A protein surface that mixes charged side chains, greasy ones and exposed backbone asks a binder to complement all of them at once. The site considered here, on a RelE family toxin of a type II toxin-antitoxin system from Abiotrophia, combined a lysine-rich helical face, neighboring strands and the N-terminus. The binder was an antibody Fv.

Target sequence: MRQIQYSKDAFKFLKKQSKQDSARIISAIERKLPDEDDGPLIGHPPFRKLRVGNFRVIYVNNDVIEIVNIGNRGEIYRRIP

Starting Fv: VH: QVQLVQSGAEVKKPGSSVKVSCKASGGTFDISAASWVRQAPGQGLEWMGWILVFIDRINYAQKFQGRVIITADESSNTAYMELNSLKSEDTAVYYCAKSNDAGKWWDIRELASELEIWGQGTMVTVSS VL: DIVLTQTPLSLPVSLGDQASISCRSSQSLVDSNGNNNLHWYLQKPGQSPKLLIYKVSNRLSGVPDRFSGSGSGTDFTLKISRVEAEDLGVYFCSQLDDSGTVTFGAGTKLELK

Folding the sequences together gives this model.
């Protein structure tokens, strides 16, 4: 399994969710990334995305999988540069 | 800066159970695993398991699977290890330990193995 | 489970000696990202273990530079360039595998001749 690092912003979001939702998001990240993602974040290289129900994960696939941000559908795109 | 304070020593009879507590002080278990390691007199360190309190993910050492129950209570910042069906060979000092918090990035799995902060240990003596 | 074999089990030294402690794993400790998750602890008599070195060669803050770790794959070494009295005790290597299982070596007791 690839090494995965979570940003402070991603972690802060996870802390606000229920344990069940956070566990589900983290499990999906660990199980699917990088091979089973939902493609690039259009207009924002090198970012890629993963859908987990109504949650969205924005990440970069470097030597390490870097989880840059996690948010609710729609809300997460407001914070992308 | 986080300190781990464990419950006091216990003397137990064979066949009984013990539950050792480990309270985080000056912080929380938040993102770190609470790990349990024991040491019989004159022996080495033996990992028992860890709990990632944040999402209640638990991993037990195969040797203790079925006899150990590791839990946590977030409201009290306390992790617990319960060992059932005690035998004389379970006489040991039981430690809780955790990693230090990560800096800019954190890796959940590494937080279970780089055990920087240790409790004072809890002696459990099993004798008739 | 990954077995860690430490040699020697007892290492008698004089103060000022160099000391070298080996840890050999039953499987490669290189994870899927190329990291070796091999750590070293010191336990002094009557004390809890203390982390010295993480991921083979990274000294924890406050650990003297006379301690160094090296190795990769299955063979790892902890060296102490000049043993001091405060270095005496039992040294343990440990590892984390990809499943999240932790194991320890049996320990190496560093003691005065």
């Amino acid at each position: 399994m690839r090494q995965i690092q979570y940003s402070k912003d991603a972690f802060k979001f996870l802390k606000k969710q229920s344990k069940q939702d956070s566990a589900r998001i983290i499990s999906a990240i660990e199980r699917k990334l990088p091979d089973e993602d939902d493609g690039p974040l259009i207009g924002h290289p090198p970012f890629r995305k993963l859908r987990v129900g109504n949650f969205r994960v924005i990440y970069v696939n470097n030597d390490v999988i870097e989880i840059v941000n996690i948010g609710n559908r729609g809300e997460i795109y407001r914070r992308i540069p | 800066q986080v300190q781990l304070v464990q419950s006091g020593a216990e003397v137990k009879k064979p066949g009984s159970s013990v539950k050792v507590s480990c309270k985080a002080s000056g912080g929380t278990f938040d993102i770190s695993a609470a790990s349990w390691v024991r040491q019989a007199p004159g022996q080495g360190l033996e990992w028992m398991g860890w709990i990632l309190v944040f999402i209640d993910r638990i991993n037990y050492a195969q040797k203790f699977q079925g006899r150990v129950i590791i839990t946590a209570d977030e409201s009290s910042n306390t992790a617990y290890m319960e060992l059932n069906s005690l035998k004389s060979e379970d006489t040991a000092v039981y430690y809780c330990a955790k990693s230090n918090d990560a800096g800019k990035w954190w890796d959940i799995r590494e937080l279970a193995s780089e055990l920087e902060i240790w409790g004072q240990g809890t002696m459990v003596t099993v004798s008739s | 489970d990954i077995v860690l074999t430490q040699t020697p089990l007892s290492l008698p030294v004089s103060l000022g000696d160099q000391a070298s402690i080996s840890c050999r794993s039953s499987q490669s400790l290189v994870d899927s990202n190329g990291n070796n998750n091999l750590h070293w602890y010191l336990q002094k008599p009557g004390q809890s273990p203390k982390l010295l070195i993480y991921k083979v060669s990274n000294r924890l803050s406050g650990v003297p530079d006379r301690f160094s770790g090296s190795g990769s794959g299955t063979d790892f070494t902890l060296k102490i360039s000049r043993v001091e009295a405060e270095d005496l005790g039992v040294y343990f290597c440990s590892q984390l595998d990809d499943s999240g299982t932790v194991t320890f070596g049996a320990g190496t007791k560093l003691e005065l001749k």

Every structure and effect described here came from computational prediction, and binding was never measured. Numbering runs sequentially along each chain rather than by an antibody scheme, and residues without a heavy-chain or light-chain label belong to the target. Each mutant was built on, and compared with, the best design so far, called the baseline.

The first mutant combined heavy-chain F54V + K104H with light-chain S32A. Heavy-chain Phe54, in CDR-H2, lay against the target's Phe11, Leu14, Lys15, Ser22 and Ile26; heavy-chain Lys104 grazed Tyr6, Ser7 and Lys8, and light-chain Ser32 grazed Arg2 and Gln3. The combination was predicted to be severely damaging. No reliable binding arrangement emerged, perhaps because valine was too small to cover the helical face.

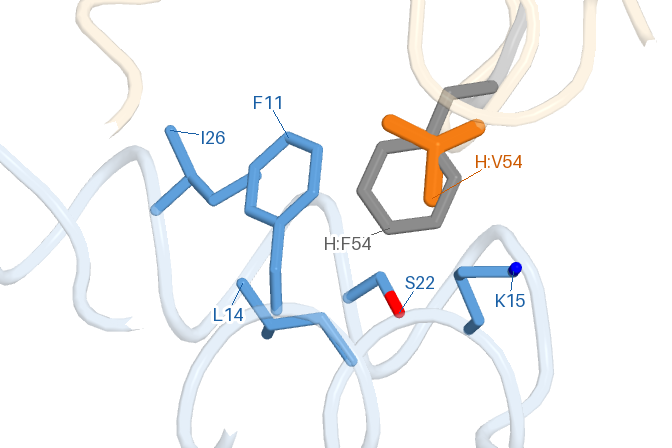
Heavy-chain F54V beside Phe11, Leu14, Lys15, Ser22 and Ile26, with the old side chain gray, the new one orange and target residues blue. Each close-up shows one of several predicted models, with close polar atoms joined by dashes; the text goes by what most predictions agree on, which may be fewer bonds.

Heavy-chain I55Q + D56S + D107N altered an isoleucine resting on Ser22, Ala23 and Ile26, an aspartate salt-bridged to Lys19 and another hydrogen-bonded to Gln3. This was predicted to be damaging. The Fv could not be placed with confidence, plausibly because both hydrophobic contact and charge pairing were sacrificed.

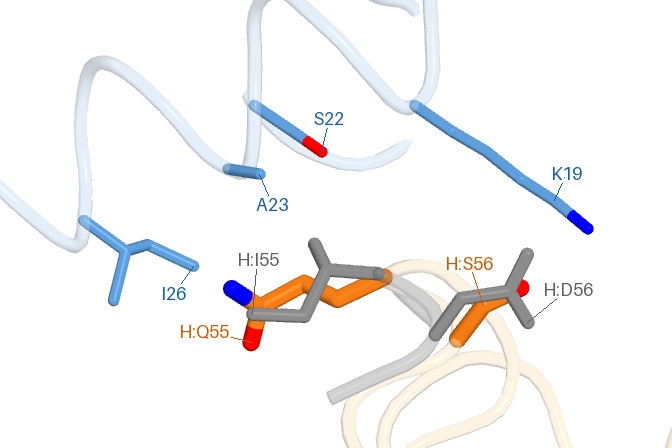
Heavy-chain I55Q + D56S near Lys19, Ser22, Ala23 and Ile26.

Heavy-chain G103P + K104R + R109L changed CDR-H3, where the glycine and lysine skimmed Lys8 and the arginine lay against Met1. The set was predicted to be tolerated, without displacing the baseline. Proline made no steady contact, while the new arginine and leucine repeated their predecessors' contacts, suggesting that little of substance had changed.

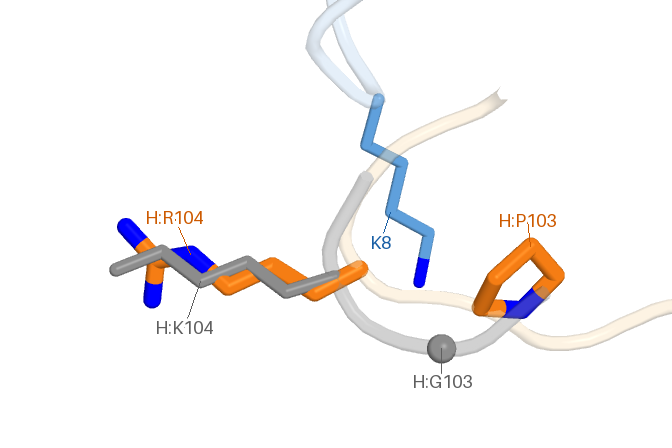
Heavy-chain G103P + K104R near Lys8.

Light-chain N33D + N35R replaced two CDR-L1 asparagines, the first against Gln3 and the second without a steady partner. Predicted to be advantageous, the pair became part of the baseline. The aspartate only brushed Gln3, Asp63 and Val64, and the arginine found no lasting contact, so the contacts did not explain the gain.

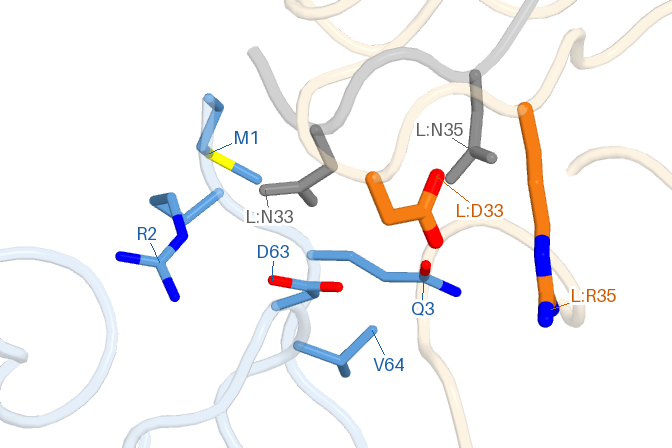
Light-chain N33D + N35R near Met1, Arg2, Gln3, Asp63 and Val64.

Heavy-chain W105S was then joined with light-chain N37F + D98F. The tryptophan covered Gln5, Tyr6, Ser7 and Glu66, the asparagine had no steady contact, and the aspartate hydrogen-bonded to the Met1 backbone. The mutant was predicted to be damaging. The phenylalanines met Gln3 and Met1, respectively, but serine only skimmed Gln5 and Tyr6, probably leaving too much of the strand uncovered.

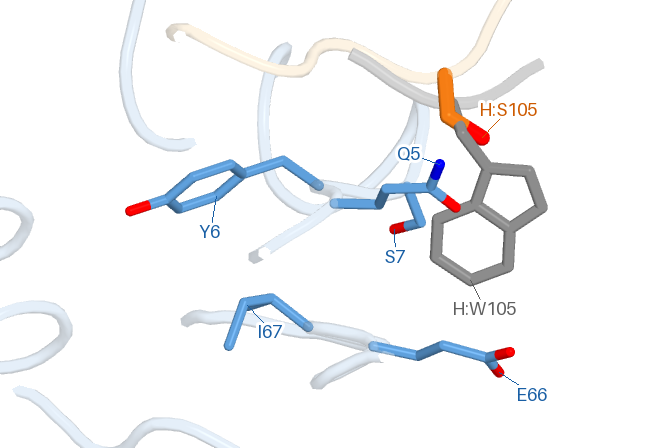
Heavy-chain W105S beside Gln5, Tyr6, Ser7, Glu66 and Ile67.

Heavy-chain F54R + D56S + I108T replaced the ring on the helical face, the partner of Lys19 and an isoleucine lightly touching Tyr6, Ile26 and Glu30. Together they were predicted to be severely damaging, and no dependable complex was obtained. Adding positive charge and removing negative charge beside a lysine-rich helix probably compounded the loss of hydrophobic surface.

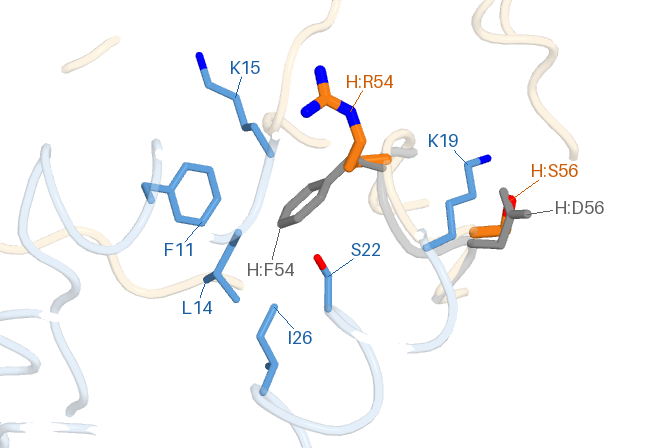
Heavy-chain F54R + D56S, laid onto the earlier design's pose, near Phe11, Leu14, Lys15, Lys19, Ser22 and Ile26.

Heavy-chain R57K + W105S with light-chain D98F changed an arginine salt-bridged to Glu30, the tryptophan over the strand and the aspartate at Met1. This too was predicted to be severely damaging, with the Fv's position left uncertain. Lysine preserved the charge but may not have matched arginine's reach, although its effect could not be separated from the others.

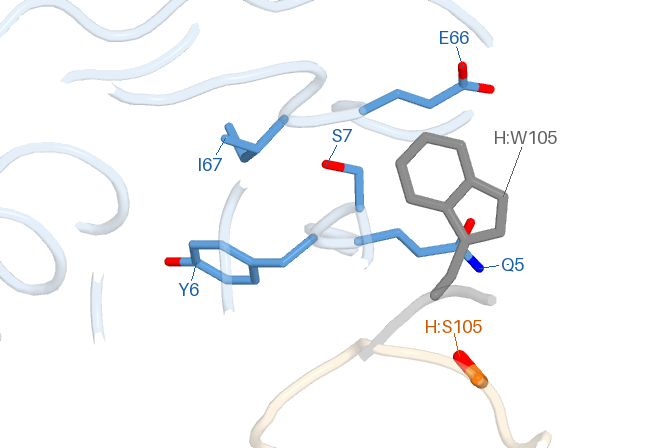
Heavy-chain W105S beside Gln5, Tyr6, Ser7, Glu66 and Ile67.

Next came heavy-chain D30T + W106Y with light-chain S32Y. The aspartate paired with Lys15, the tryptophan bonded backbone to backbone with Tyr6 and touched Phe11, and the serine hydrogen-bonded to the Met1 backbone. The result was predicted to be damaging. Both tyrosines kept the backbone bonding and added contacts, but the salt bridge vanished and heavy-chain Ile31 left Phe11. Those losses may have outweighed the additions.

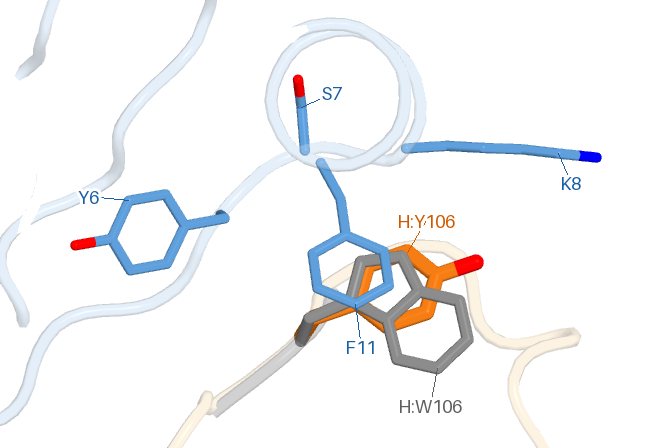
Heavy-chain W106Y beside Tyr6, Ser7, Lys8 and Phe11.

Heavy-chain R57T changed only the partner of Glu30. On its own, it was predicted to be severely damaging. Threonine merely grazed Ala23, and heavy-chain Val53 lost its backbone hydrogen bond to Lys19. The long, charged arginine had apparently helped hold CDR-H2 against the helix.

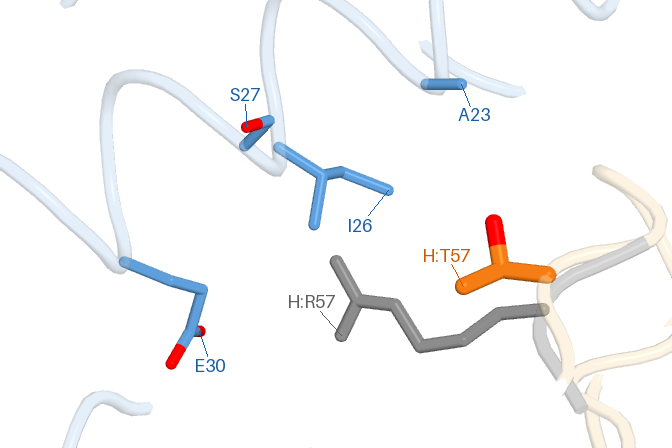
Heavy-chain R57T near Ala23, Ile26, Ser27 and Glu30.

Heavy-chain I55Y + K104Y with light-chain D33Y replaced the isoleucine on Ser22, Ala23 and Ile26, a lysine now bonded backbone to backbone with Lys8, and the aspartate near Gln3. The tyrosines were predicted to be severely damaging as a group. No trustworthy placement resulted; crowding at the helix was one possible cause.

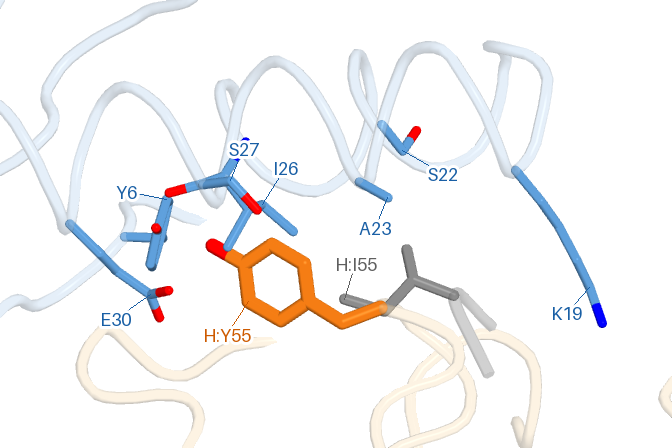
Heavy-chain I55Y, laid onto the earlier design's pose, near Lys19, Ser22, Ala23, Ile26 and Glu30.

Heavy-chain W106Y + D107S with light-chain N37F altered the tryptophan on Tyr6 and Phe11, an aspartate touching Gln3 and Gln5, and an asparagine without steady contact. This mutant was predicted to be advantageous and became the baseline. Tyrosine kept the backbone bond to Tyr6 and lay against Lys8 and Phe11, while phenylalanine met Gln3, perhaps compensating for serine's faint contact there. Both aromatic substitutions had appeared in damaging mutants, showing how little a combination reveals about any one member.

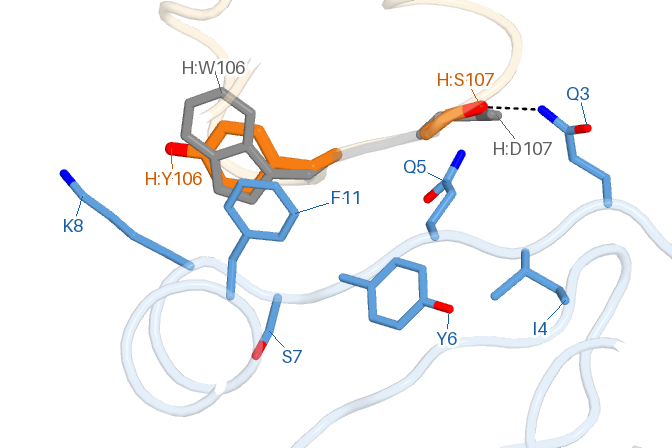
Heavy-chain W106Y + D107S beside Gln3, Gln5, Tyr6, Lys8 and Phe11.

Heavy-chain K104E reversed the charge of the residue whose backbone bonded to Lys8. It was predicted to be advantageous and was carried forward. That bond persisted, heavy-chain Val53 regained its hydrogen bond to Lys19, and heavy-chain Phe54 settled against Leu14 and Ser22. No new salt bridge appeared, but relief of repulsion near Lys8 was a likely reason, consistent with the earlier arginine bringing no gain.

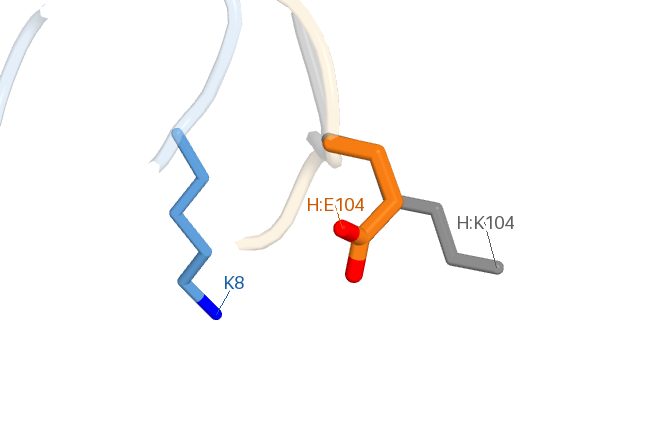
Heavy-chain K104E beside Lys8.

Heavy-chain F54Y was combined with light-chain R35A + D98F. The phenylalanine covered Phe11, Leu14, Ser22 and Ile26, the arginine lay against Gln3, and the aspartate now only brushed Met1. The trio, predicted to be advantageous, was retained. Tyrosine lay along Phe11, Lys12 and Lys15, with a backbone hydrogen bond to Lys15, and heavy-chain Ile55 shifted onto Leu14 and Lys15. Alanine kept the Gln3 contact and the new phenylalanine rested on Met1. This refitting may have offset the broken salt bridge between heavy-chain Asp30 and Lys15.

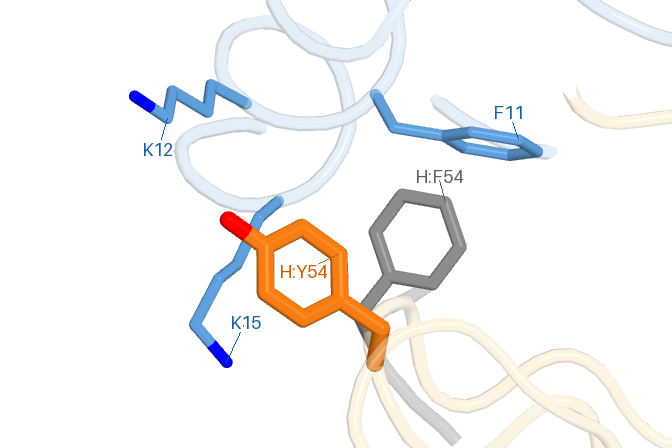
Heavy-chain F54Y, with the old binder laid onto the new pose, beside Phe11, Lys12 and Lys15.

Heavy-chain W105S with light-chain D31Y replaced the tryptophan, whose reach now included Val68, and an aspartate grazing Met1 and Gln3. The pair was predicted to be severely damaging. Tyrosine covered Met1, Arg2 and Gln3, but serine scarcely met the strand and heavy-chain Tyr54 lost its bond to Lys15. Added N-terminal contact apparently could not make up for these losses.

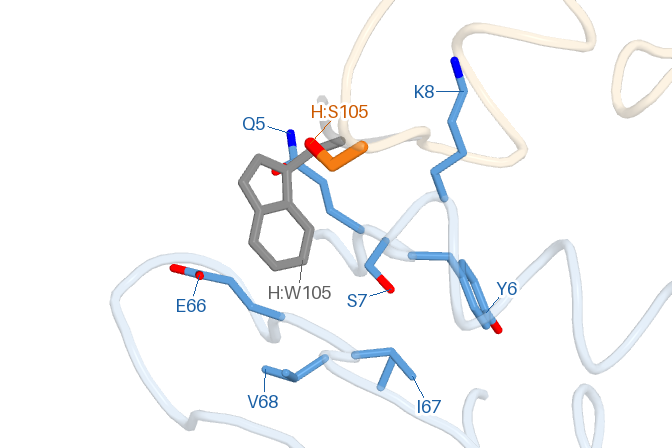
Heavy-chain W105S beside Gln5, Tyr6, Ser7, Glu66 and Val68.

Heavy-chain D30G + W105S changed the same tryptophan and an aspartate that now only skimmed Lys8. It was predicted to be damaging. Glycine brushed Lys15, serine made faint contact from Gln5 to Lys8, and heavy-chain Tyr54 again lost its hydrogen bond. The recurring pattern pointed to the missing indole ring.

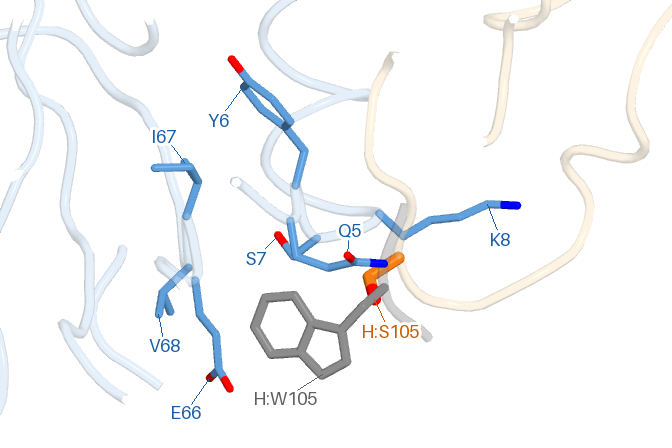
Heavy-chain W105S beside Gln5, Tyr6, Ser7, Lys8, Glu66 and Val68.

Heavy-chain W105R + I108Y with light-chain S32F replaced that tryptophan, an isoleucine nestled against Tyr6, Phe11 and Ile26, and a serine hydrogen-bonded to the Met1 backbone. These substitutions were predicted to be severely damaging, leaving no credible docking arrangement. Arginine may have been a poor replacement for a broad ring, and the new aromatics may not have fitted.

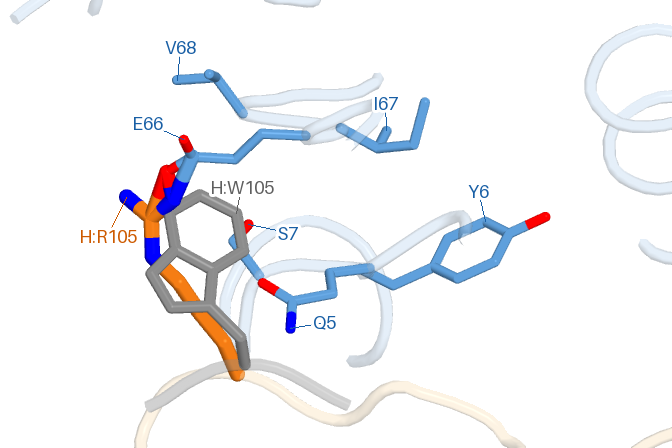
Heavy-chain W105R beside Gln5, Tyr6, Ser7, Glu66 and Val68.

Heavy-chain V53P + E110D with light-chain D31Y changed two residues lacking steady contacts and the aspartate near Met1 and Gln3. The mutant was predicted to be damaging. Proline's backbone bonded to Lys19, the new aspartate stayed out of contact, and tyrosine again covered the N-terminus. However, heavy-chain Tyr54 lost Lys12 and its bond to Lys15, and heavy-chain Ile31 left Lys8, suggesting a less favorable seat on the helix.

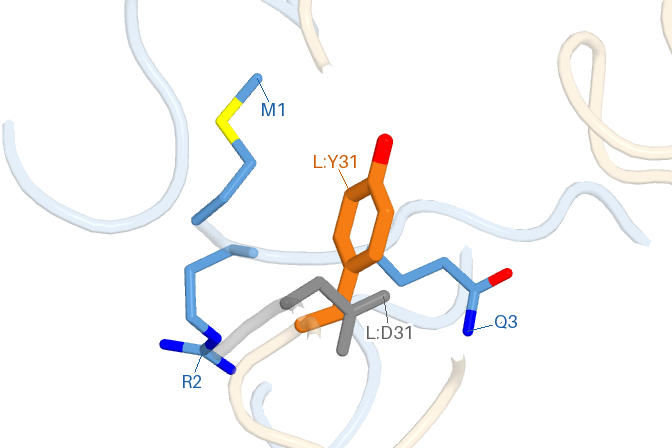
Light-chain D31Y, with the old binder laid onto the new pose, near Met1, Arg2 and Gln3.

Heavy-chain D30G with light-chain V30T + F37D replaced the aspartate skimming Lys8, a valine without steady contact and a phenylalanine now only grazing Gln3. This was predicted to be advantageous and became the baseline. Of the new residues, only aspartate touched the target, lightly, at Gln3. Light-chain Asp31 gained a hydrogen bond to Gln3, which may have helped, while heavy-chain Arg57 lost its Glu30 salt bridge, evidently dispensable in this arrangement.

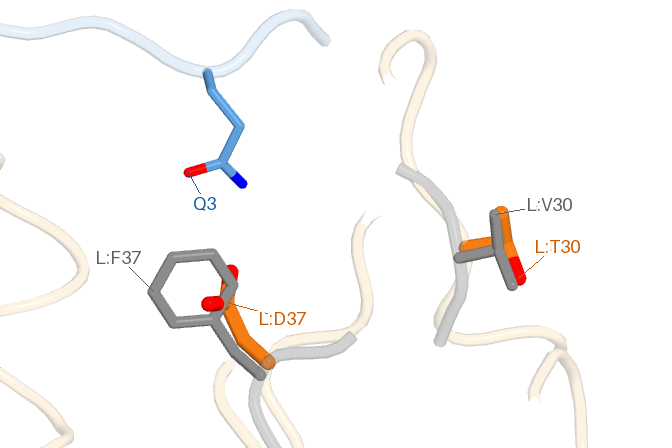
Light-chain V30T + F37D near Gln3.

That mutant was the best overall, with a confidently modelled interface and a large predicted advantage over the start. It carried heavy-chain D30G + F54Y + K104E + W106Y + D107S and light-chain V30T + N33D + N35A + N37D + D98F.

Final Fv: VH: QVQLVQSGAEVKKPGSSVKVSCKASGGTFGISAASWVRQAPGQGLEWMGWILVYIDRINYAQKFQGRVIITADESSNTAYMELNSLKSEDTAVYYCAKSNDAGEWYSIRELASELEIWGQGTMVTVSS VL: DIVLTQTPLSLPVSLGDQASISCRSSQSLTDSDGANDLHWYLQKPGQSPKLLIYKVSNRLSGVPDRFSGSGSGTDFTLKISRVEAEDLGVYFCSQLDFSGTVTFGAGTKLELK

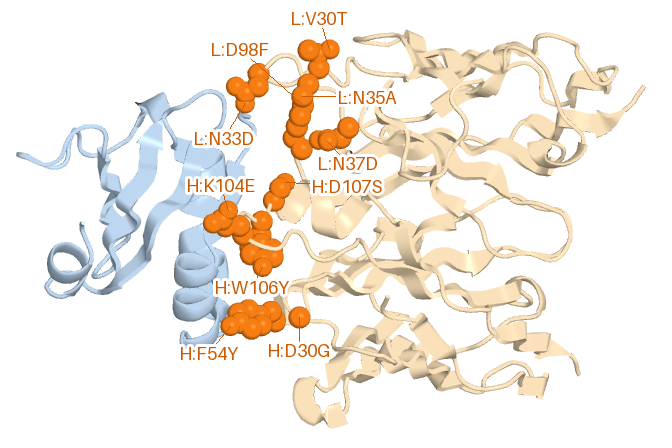
The final complex, with the target pale blue, the binder pale orange and side chains that differ from the start shown as orange spheres.

For this target, the predictions favored hydrophobic cover around Phe11, supplied by heavy-chain Ile31, Leu52, Tyr54, Ile55, Tyr106 and Ile108. They favored a broad ring, heavy-chain Trp105, across the strands, and a backbone hydrogen bond from heavy-chain Tyr106 to Tyr6. Acidic residues suited the basic rim: heavy-chain Asp56 paired with Lys19, heavy-chain Glu74 with Lys15 and light-chain Asp33 with Arg2, while heavy-chain Glu104 outperformed lysine. Heavy-chain position 57 favored the long arginine, which ended against Ile26. At the N-terminus, small polar light-chain Asp31 and Ser32 supplied hydrogen bonds, and light-chain Phe98 covered Met1.

The predictions disfavored shortening heavy-chain Arg57. On the less direct evidence of combined substitutions, they also disfavored losing the ring at heavy-chain position 54 or 105, replacing heavy-chain Ile55, Asp56 or Ile108, and putting bulky aromatics at light-chain positions 31 to 33.